Scientist: How does an antibody grip a surface where acidic loops and exposed backbone sit among small hydrophobic patches? That is the problem at this site on the UPF0225 protein DR_0483 from Deinococcus radiodurans.

The target sequence is: MSRPTGPQFWPPFKPCPCGSGRSYAACCQPFHTGERDAPTPEALMRSRYAAYALADADYVRRTWHPDTVPAELDLNDGVKYTGLRIHRAEGDEVEFTASMKGPDGQPHNMRERSRFVQLDGRWVYLDAAE

The starting antibody Fv is: VH: QVQLVQSGAEVKKPGASVKVSCKASGYTFTDHYMHWVRQAPGQGLEWMGRIFPKDGITKYAPRLQDRVTMTRDTSTSTVYMELSSLRSEDTAVYYCARLPNPGESYWGQGTTVTVSS VL: DVVMTQSPLSLPVTLGQPASISCKSSQSLYNFRVGSYLNWFQQRPGQSPRRLIYWNSNRASGVPDRFSGSGSGTDFTLKISRVEAEDVGVYYCMQSLYTPFTFGQGTRLEIK

Predicted structure:
């Protein structure tokens, strides 16, 4: 099945792609639709992961700090997101491992300690901590 | 109207330290990176590092990381760059700058630091 | 560190004529997820630098449309369609994908 332009449809009753164990409607969908803002760095991180998994580049970009935001974001690159593990969510940081498969079927893990900040009362992703 | 105003010129001897200040106005100081960039006489630009004022977390250029320290005072909206163990090749104009990924950049007026015996 | 190499380093130009400055990076500035992180700065004599172009081809606010950026991967170009007297100065490319951020050596544009 070819990947469509724009976000992949995900039924609201299905488990959220972020792996929280809640339905999409009860977890990340309200953030993606703009009904609510993510209330914590962990919630934002989960919602951004779900947006990557659903190829929702607009959500990923609009939750990115302007000092670090990418020029473009191509999420129709054949990458599949196969899991998220949160190791630590404390203060303004979240440490996690994202699991994925490339278009060749090769598995990859990305581990990051991400920093988040509030701009005008909304959480955004800043960059990786160092 | 973003404005970055730097401290005045400095003359230092080799081995000394210098601390340059950059006072910011016209935006929310804590919400944006501040960068430092220097320019030796007749030379190009060299990125020295950046600080995020909200939490004070820094990233330094590897060439300078053992001699440079960047700090901030959020109550005065001021960033500081301190360079220790000065050498003659540290003679330069030092700029603070806002370098958001899109759009305009914003620069201080520059601070001349001269290192001579 | 990513090395940015500009050419030419000195560029005498007749008023009203086009100018072109090349910038080459030692590694790709393209991230397949995020695009190109190439900037162009202008520094007029005695002034602080000013960003002309961000993200390879986007003009910053207030930059005249005679300035344009193009390129991809490792090869980038700044063009001035018609050089004016106010364009005298030094032009720098800068990559902002990898820390440390790095500049080209500069290209001095002069009116001949």
């Amino acid at each position: 099945m070819s990947r469509p332009t724009g976000p992949q449809f995900w039924p609201p009753f299905k488990p959220c792609p972020c792996g929280s164990g809640r339905s999409y409607a009860a977890c990340c969908q309200p953030f993606h639709t703009g009904e609510r803002d993510a209330p914590t760095p962990e919630a934002l991180m989960r919602s951004r992961y779900a947006a990557y998994a659903l190829a929702d580049a607009d959500y990923v970009r609009r939750t990115w700090h302007p000092d670090t935001v990418p020029a473009e974001l191509d999420l129709n690159d054949g990458v599949k997101y196969t899991g998220l593990r949160i190791h630590r969510a404390e203060g303004d940081e979240v440490e996690f491992t994202a699991s994925m498969k490339g278009p060749d079927g090769q598995p990859h893990n990305m581990r990051e300690r991400s920093r988040f900040v509030q701009l005008d009362g909304r959480w955004v992703y800043l960059d990786a901590a160092e | 109207q973003v404005q970055l105003v730097q401290s005045g010129a400095e003359v230092k001897k080799p081995g000394a330290s210098v601390k340059v200040s950059c006072k910011a106005s016209g935006y929310t100081f804590t919400d944006h990176y501040m960068h430092w960039v220097r320019q030796a006489p007749g030379q190009g630009l060299e990125w020295m590092g950046r600080i995020f004022p909200k939490d004070g977390i820094t990233k330094y250029a590897p060439r300078l990381q053992d001699r440079v320290t960047m700090t901030r005072d959020t109550s005065t909206s001021t960033v500081y760059m301190e360079l220790s163990s000065l050498r003659s090749e540290d003679t330069a104009v030092y700029y603070c700058a806002r370098l958001p990924n899109p759009g305009e950049s914003y620069w201080g007026q520059g601070t001349t630091v001269t290192v001579s015996s | 560190d990513v090395v940015m190499t500009q050419s030419p380093l000195s560029l005498p130009v007749t008023l009203g004529q086009p100018a072109s400055i090349s910038c080459k990076s030692s590694q790709s500035l393209y991230n397949f997820r995020v695009g190109s992180y190439l900037n162009w700065f202008q520094q007029r004599p005695g002034q602080s630098p000013r960003r002309l172009i961000y993200w390879n081809s986007n003009r910053a606010s207030g930059v005249p449309d005679r300035f344009s950026g193009s390129g991809s991967g490792t090869d980038f170009t700044l063009k001035i369609s018609r050089v004016e007297a106010e364009d005298v100065g030094v032009y720098y490319c800068m990559q902002s994908l990898y820390t440390p951020f790095t500049f080209g050596q500069g290209t001095r544009l002069e009116i001949k």

Colleague: Every structure and outcome here is a computed prediction, untested by experiment. Binder residues carry H: or L: for the heavy or light chain, and target residues have no prefix. Numbering runs sequentially along each chain rather than by an antibody scheme. The baseline is the best design so far.

Scientist: Is weaker binding predicted with asparagine in place of L:Val34?

Colleague: No, comparable binding is predicted, so the baseline stays. In the first light-chain loop, either residue rests against Pro70, and the polar amide finds no hydrogen-bond partner.

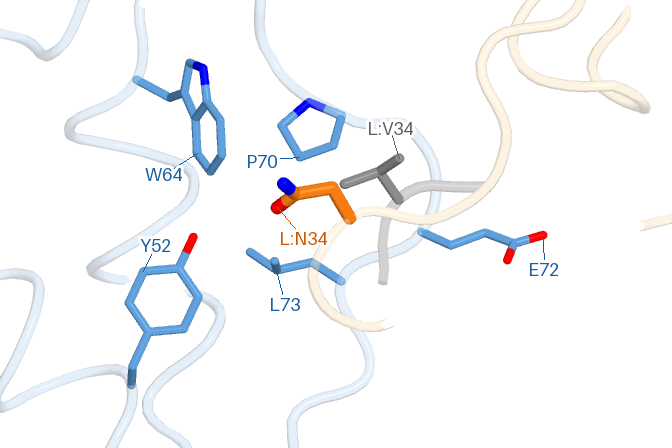
Asparagine (orange) in place of L:Val34 (gray), with target residues including Trp64, Pro70 and Leu73 in blue. Dashes in these pictures mark polar contacts in a single prediction; the text follows the consensus of the predictions, so the two can differ.

Scientist: Do asparagine in place of H:Ile57 and glycine in place of L:Arg33 reduce the predicted hold?

Colleague: Yes, probably. H:Ile57 lies against Arg115, which asparagine hardly reaches. Glycine makes backbone hydrogen bonds but gives up the arginine's salt bridge to Asp77 and hydrogen bond to Tyr81. Either edit could be responsible.

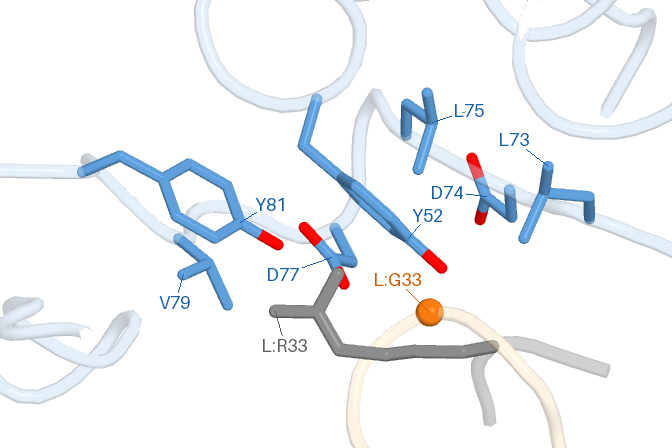
Glycine in place of L:Arg33, with target Asp74, Asp77 and Tyr81.

Scientist: With arginine in place of H:His32 and lysine in place of H:Tyr33, is modelled binding tighter?

Colleague: No, it comes out weaker in the prediction. In the first heavy-chain loop, the histidine only grazes the target, while the tyrosine covers Leu126 and hydrogen-bonds to Arg115 and Asp127. Losing that ring may matter, but the variant has no reliable pose to inspect.

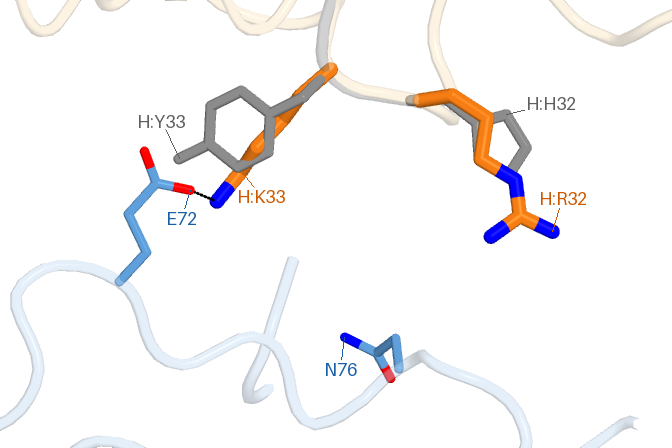
Arginine and lysine in place of H:His32 and H:Tyr33, with target Glu72 and Asn76 and the old binder overlaid on the new pose.

Scientist: Would weaker binding be expected from arginine in place of H:Asn101 and tyrosine in place of L:Val34?

Colleague: No, better binding is expected, and both edits enter the baseline. Where valine meets only Pro70, tyrosine also reaches Trp64 and Leu73 and hydrogen-bonds to Tyr52, plausibly suiting a hydrophobic patch with a polar edge. In the third heavy-chain loop, arginine stays against Thr68, as asparagine does, and gains a backbone bond to Pro66. Neither edit can take sole credit.

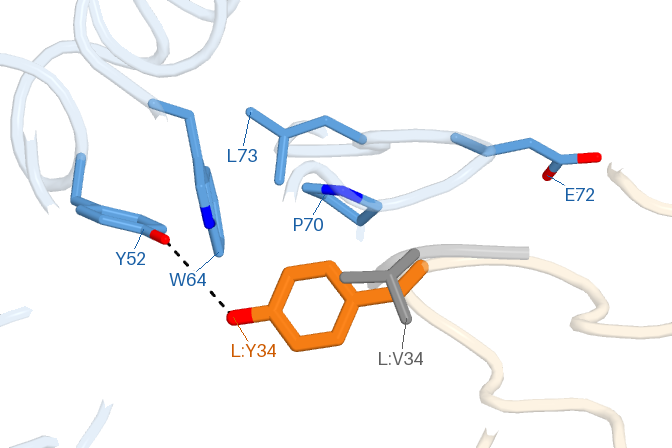
Tyrosine in place of L:Val34, with target Tyr52, Trp64, Pro70 and Leu73.

Scientist: Does glutamine in place of L:Arg33 loosen the computed hold?

Colleague: Yes, the predicted hold is greatly reduced. Arginine lies along Leu73 and Leu75 while engaging Asp77 and Tyr81. The variant cannot be placed with confidence, but a shorter, neutral side chain presumably cannot do both jobs.

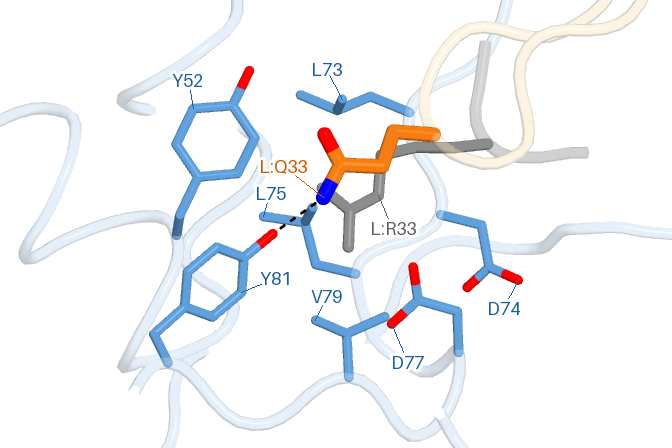
Glutamine in place of L:Arg33, with target Leu73, Leu75, Asp77 and Tyr81.

Scientist: Is tighter binding predicted with glutamate in place of L:Phe32?

Colleague: Yes, predicted binding is tighter, and the edit is kept. Phenylalanine presses on Asp77, whereas glutamate merely brushes Asp74. Elsewhere, H:Arg101 gains a hydrogen bond to the Val69 backbone. Taking a greasy ring away from a carboxylate may help, though the contacts do not clearly explain the gain.

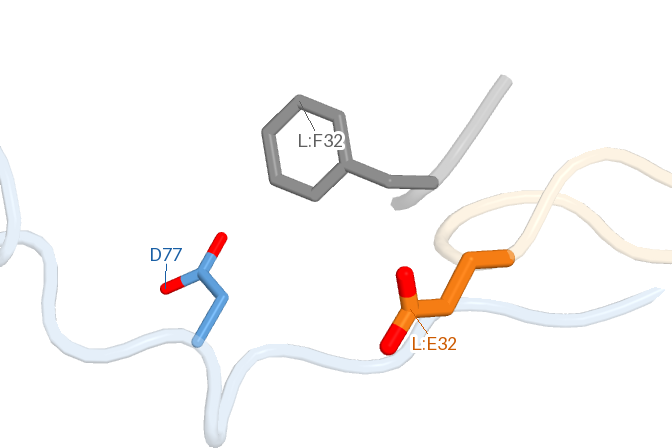
Glutamate in place of L:Phe32, with target Asp77.

Scientist: Would poorer binding be predicted with phenylalanine in place of H:Tyr33 and serine in place of L:Glu32?

Colleague: Yes, weaker binding is predicted. Phenylalanine lacks the hydroxyl that bonds to Arg115 and Asp127, and it also leaves Leu126. Serine, like glutamate, scarcely meets Asp74. The visible losses are on the heavy chain, but this trial cannot separate the edits.

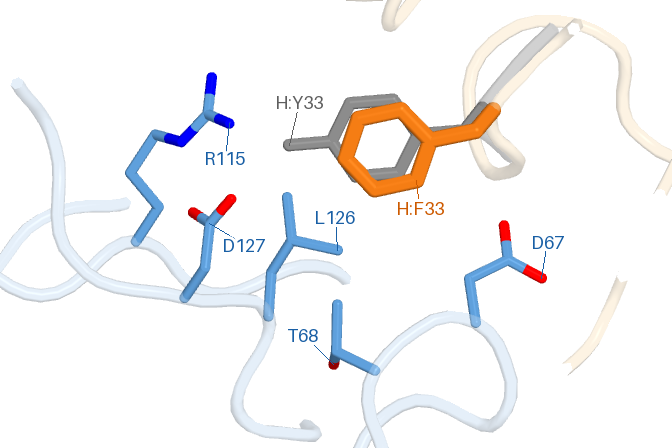
Phenylalanine in place of H:Tyr33, with target Arg115, Leu126 and Asp127.

Scientist: Does valine in place of L:Arg33 reduce the modelled hold?

Colleague: It probably does. The backbone bonds to Leu73 and Asp74 survive, but the side-chain links to Asp77 and Tyr81 disappear. Backbone pairing alone seems insufficient to replace a long, positive side chain.

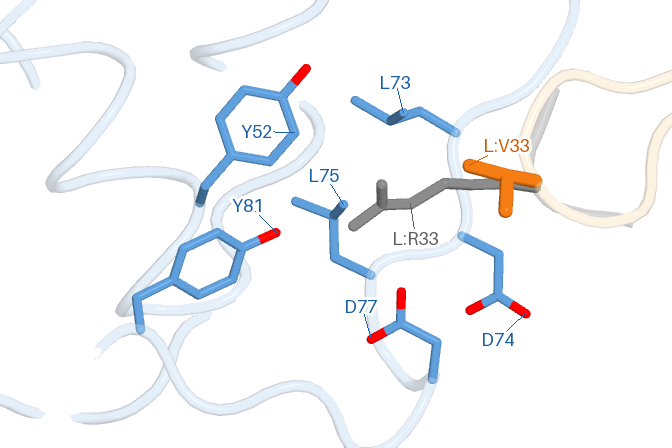
Valine in place of L:Arg33, with target Leu73, Asp74, Asp77 and Tyr81.

Scientist: Do tyrosine in place of H:Asp31 and asparagine in place of H:Pro100 give tighter predicted binding?

Colleague: No, it is predicted to be far weaker. The aspartate touches Val117 and Leu119 and bonds through its backbone to His65, while the proline only skims Pro66 and Asp67. Added bulk or a looser loop could be at fault, but no dependable pose emerges to tell us.

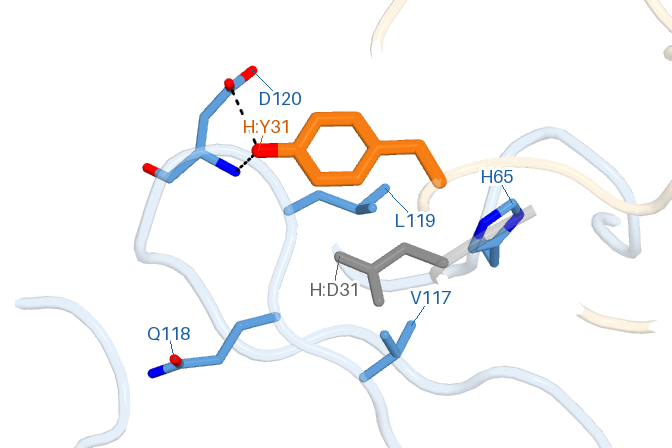
Tyrosine in place of H:Asp31, with target His65, Val117 and Leu119.

Scientist: Is weaker binding expected with glutamate in place of H:Asp31 and phenylalanine in place of H:Tyr33?

Colleague: No, comparable binding is expected, and the baseline stands. Glutamate gains a bond to the Asp120 backbone but approaches that residue's negative charge. Phenylalanine again loses the hydroxyl's bonds, this time staying on Leu126. The hydroxyl therefore looks dispensable, at least in this pairing.

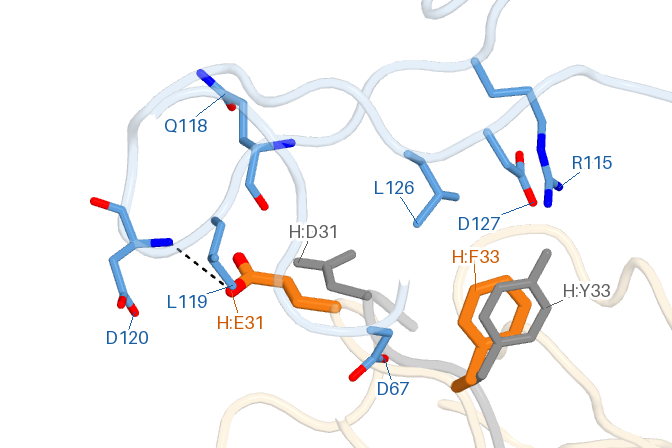
Glutamate and phenylalanine in place of H:Asp31 and H:Tyr33, with target Leu119, Asp120 and Leu126.

Scientist: Does threonine in place of L:Trp55 reduce the predicted hold?

Colleague: No, the predicted hold becomes firmer, and threonine joins the baseline. In the second light-chain loop, tryptophan spans Val69, Pro70 and Ala71, whereas threonine touches only Ala71. Meanwhile H:His32 gains a hydrogen bond to Asp67, and H:Lys54 to the Gln118 backbone. The smaller residue may let the antibody settle differently.

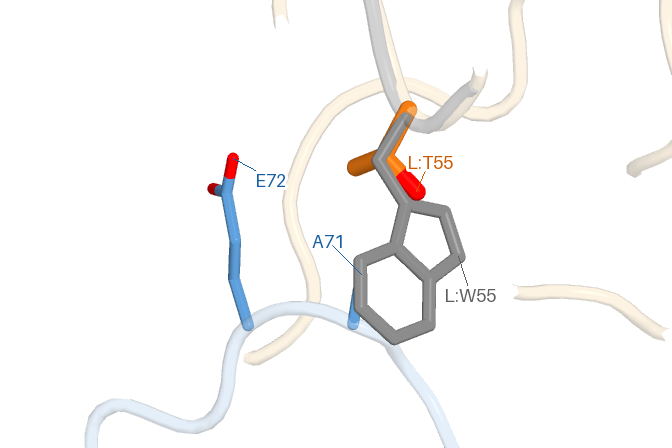
Threonine in place of L:Trp55, with target Ala71 and Glu72 and the old binder overlaid on the new pose.

Scientist: Is computed binding tighter with tryptophan in place of L:Tyr34?

Colleague: No, it is essentially unchanged in the prediction, so tyrosine stays. Tryptophan loses Leu73 but still bonds to Tyr52 and lies against Trp64 and Pro70. Either hydrogen-bonding aromatic appears to serve.

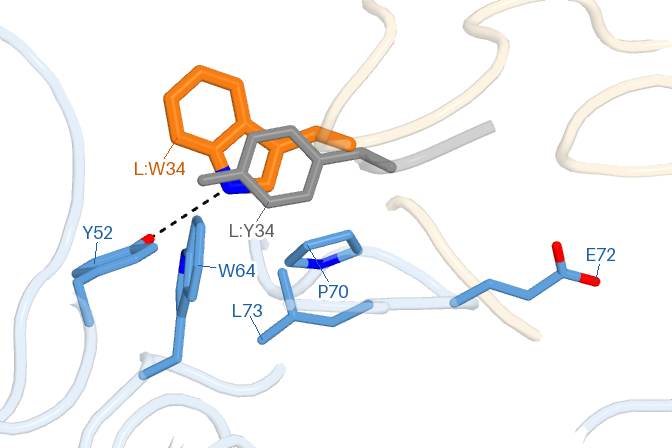
Tryptophan in place of L:Tyr34, with target Tyr52, Trp64 and Pro70.

Scientist: Would weaker binding be predicted with asparagine in place of H:Arg98 and tyrosine in place of H:Pro102?

Colleague: Yes, far weaker binding is predicted. In the baseline, arginine forms a salt bridge with Asp67 and proline sits on Val69. The variant's placement is uncertain, so lost charge pairing and a reshaped loop remain only possible causes.

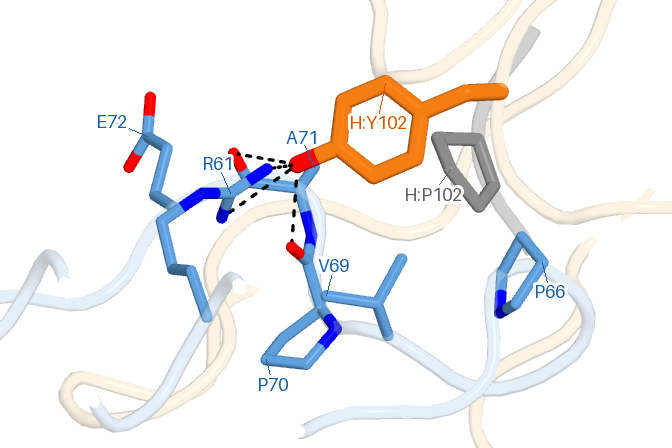
Tyrosine in place of H:Pro102, with target Pro66, Val69 and Pro70.

Scientist: Does tyrosine in place of L:Thr55 loosen the modelled hold?

Colleague: Yes, the modelled hold is reduced. Tyrosine keeps Ala71, adds packing against Pro70 and bonds to the backbone of Val69 and Pro70, yet H:His32 loses Asp67. Local gains may come at a cost across the interface.

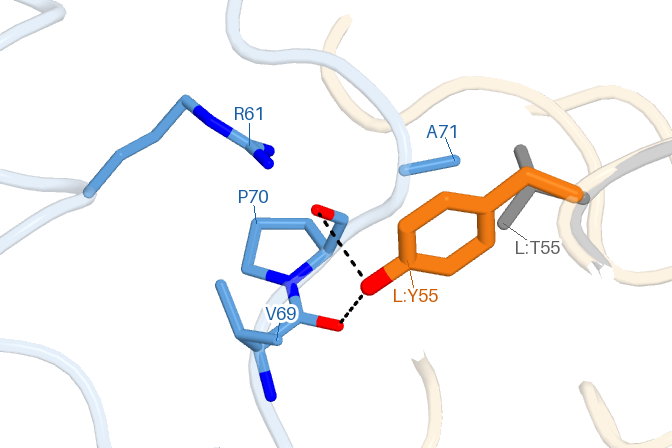
Tyrosine in place of L:Thr55, with target Val69, Pro70 and Ala71 and the old binder overlaid on the new pose.

Scientist: With tyrosine in place of H:Asp55, is the antibody predicted to bind more tightly?

Colleague: No, predicted binding is far weaker. This aspartate in the second heavy-chain loop pairs with Arg115. Tyrosine instead reaches Asp92, Phe116 and Val117, and the salt bridge from H:Arg50 to Asp127 also goes. The new contacts apparently cannot make up for disturbing this charged patch with a bulky ring.

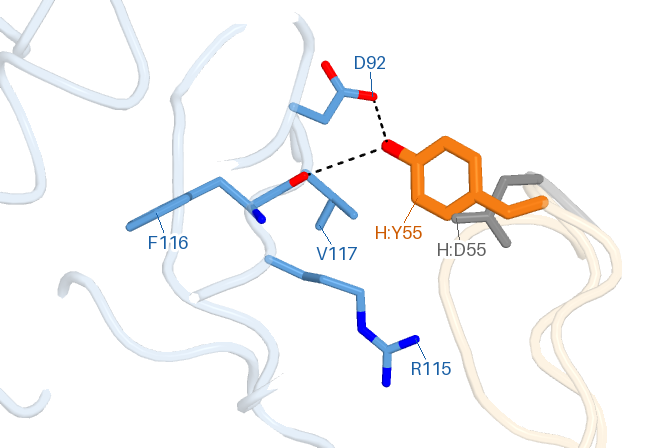
Tyrosine in place of H:Asp55, with target Asp92, Arg115, Phe116 and Val117.

Scientist: Is poorer binding expected with valine in place of H:Phe52?

Colleague: Yes, much poorer binding is expected. Phenylalanine lies across His65, Val117 and Leu126. No trustworthy pose emerges for valine, which is also hydrophobic but presumably too small to span that surface.

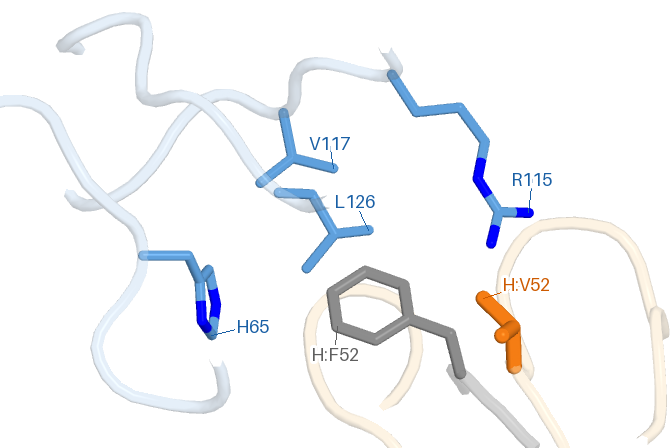
Valine in place of H:Phe52, with target His65, Val117 and Leu126.

Scientist: Do glycine in place of H:Ile57 and aspartate in place of L:Tyr34 reduce the computed hold?

Colleague: Yes, the computed hold falls sharply. Glycine gives up the packing against Arg115, and the salt bridge from H:Asp55 is lost too. Aspartate keeps only Pro70, abandoning Tyr52, Trp64 and Leu73. A small charged group probably suits that patch poorly, though both edits may contribute.

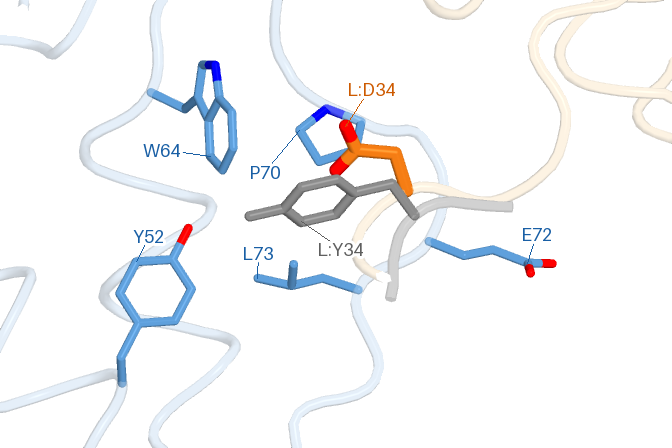
Aspartate in place of L:Tyr34, with target Tyr52, Trp64, Pro70 and Leu73.

Scientist: Is modelled binding tighter with serine in place of H:Arg101?

Colleague: No, it is modelled as weaker. Serine retains the backbone bond to Asp67 and the contact with Thr68, and bonds to the Val69 backbone, but loses Pro70. Neighbouring H:Pro100 also leaves Asp67. Serine may offer too little surface to seat this loop.

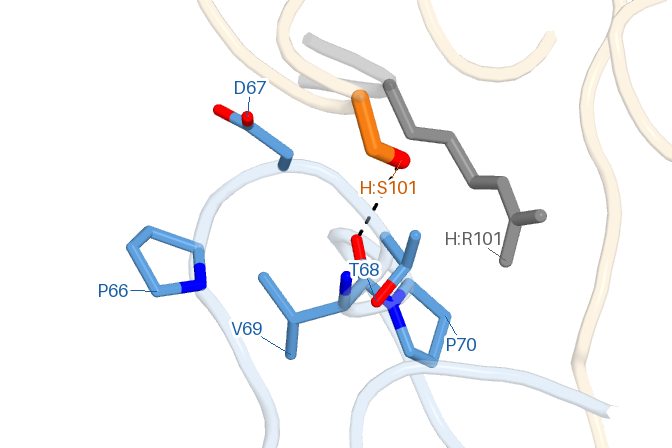
Serine in place of H:Arg101, with target Asp67, Thr68, Val69 and Pro70.

Scientist: Would weaker binding be expected with asparagine in place of H:Arg101 and tryptophan in place of L:Thr55?

Colleague: No, comparable binding is expected, and the baseline stays. Both edits restore starting residues. Asparagine bonds to the backbone of Thr68 and Val69, and tryptophan again spans Val69 through Ala71, while the salt bridges to Arg115 and Asp127 vanish. These changes may offset each other, and the value of each residue seems to depend on its partners.

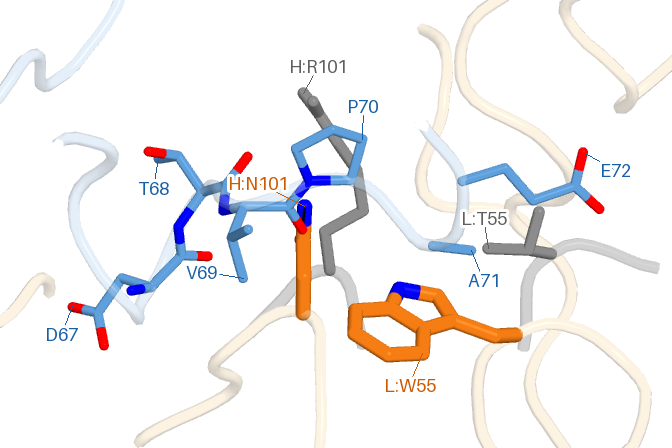
Asparagine and tryptophan in place of H:Arg101 and L:Thr55, with target residues Asp67 through Glu72.

Scientist: Which design comes out best overall?

Colleague: The one with arginine in place of H:Asn101, glutamate in place of L:Phe32, tyrosine in place of L:Val34 and threonine in place of L:Trp55. It is predicted to bind far better than the start, with a confidently modelled interface.

Its sequence is: VH: QVQLVQSGAEVKKPGASVKVSCKASGYTFTDHYMHWVRQAPGQGLEWMGRIFPKDGITKYAPRLQDRVTMTRDTSTSTVYMELSSLRSEDTAVYYCARLPRPGESYWGQGTTVTVSS VL: DVVMTQSPLSLPVTLGQPASISCKSSQSLYNERYGSYLNWFQQRPGQSPRRLIYTNSNRASGVPDRFSGSGSGTDFTLKISRVEAEDVGVYYCMQSLYTPFTFGQGTRLEIK

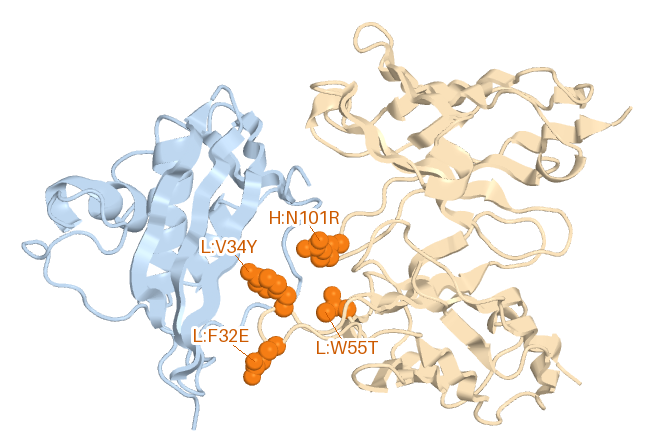
The final complex, with the target pale blue, the binder pale orange and side chains that differ from the start as orange spheres.

Scientist: So what does this target want from a binder?

Colleague: On the light chain, the predictions favor the long, positive L:Arg33 reaching Asp77 and Tyr81, beside a hydrogen-bonding aromatic, L:Tyr34 or tryptophan, against Tyr52, Trp64 and Pro70. They prefer L:Glu32 to phenylalanine, and the small L:Thr55 to an aromatic when H:Arg101 is present.

On the heavy chain, they favor the broad ring of H:Phe52 over Val117 and Leu126, and the small, acidic H:Asp55 beside Arg115. H:Arg101 fares better than serine along the target loop around Thr68, though asparagine serves alongside L:Trp55. The ring of H:Tyr33, the packing of H:Ile57 and the pairing of H:Arg98 with Asp67 also look worth keeping, although that evidence comes from combined edits.

The predictions argue against shrinking L:Arg33 or H:Phe52, or putting a bulky ring in place of H:Asp55. They also warn against judging an edit by its own contacts, since a residue can touch more of the target while the whole design fares worse.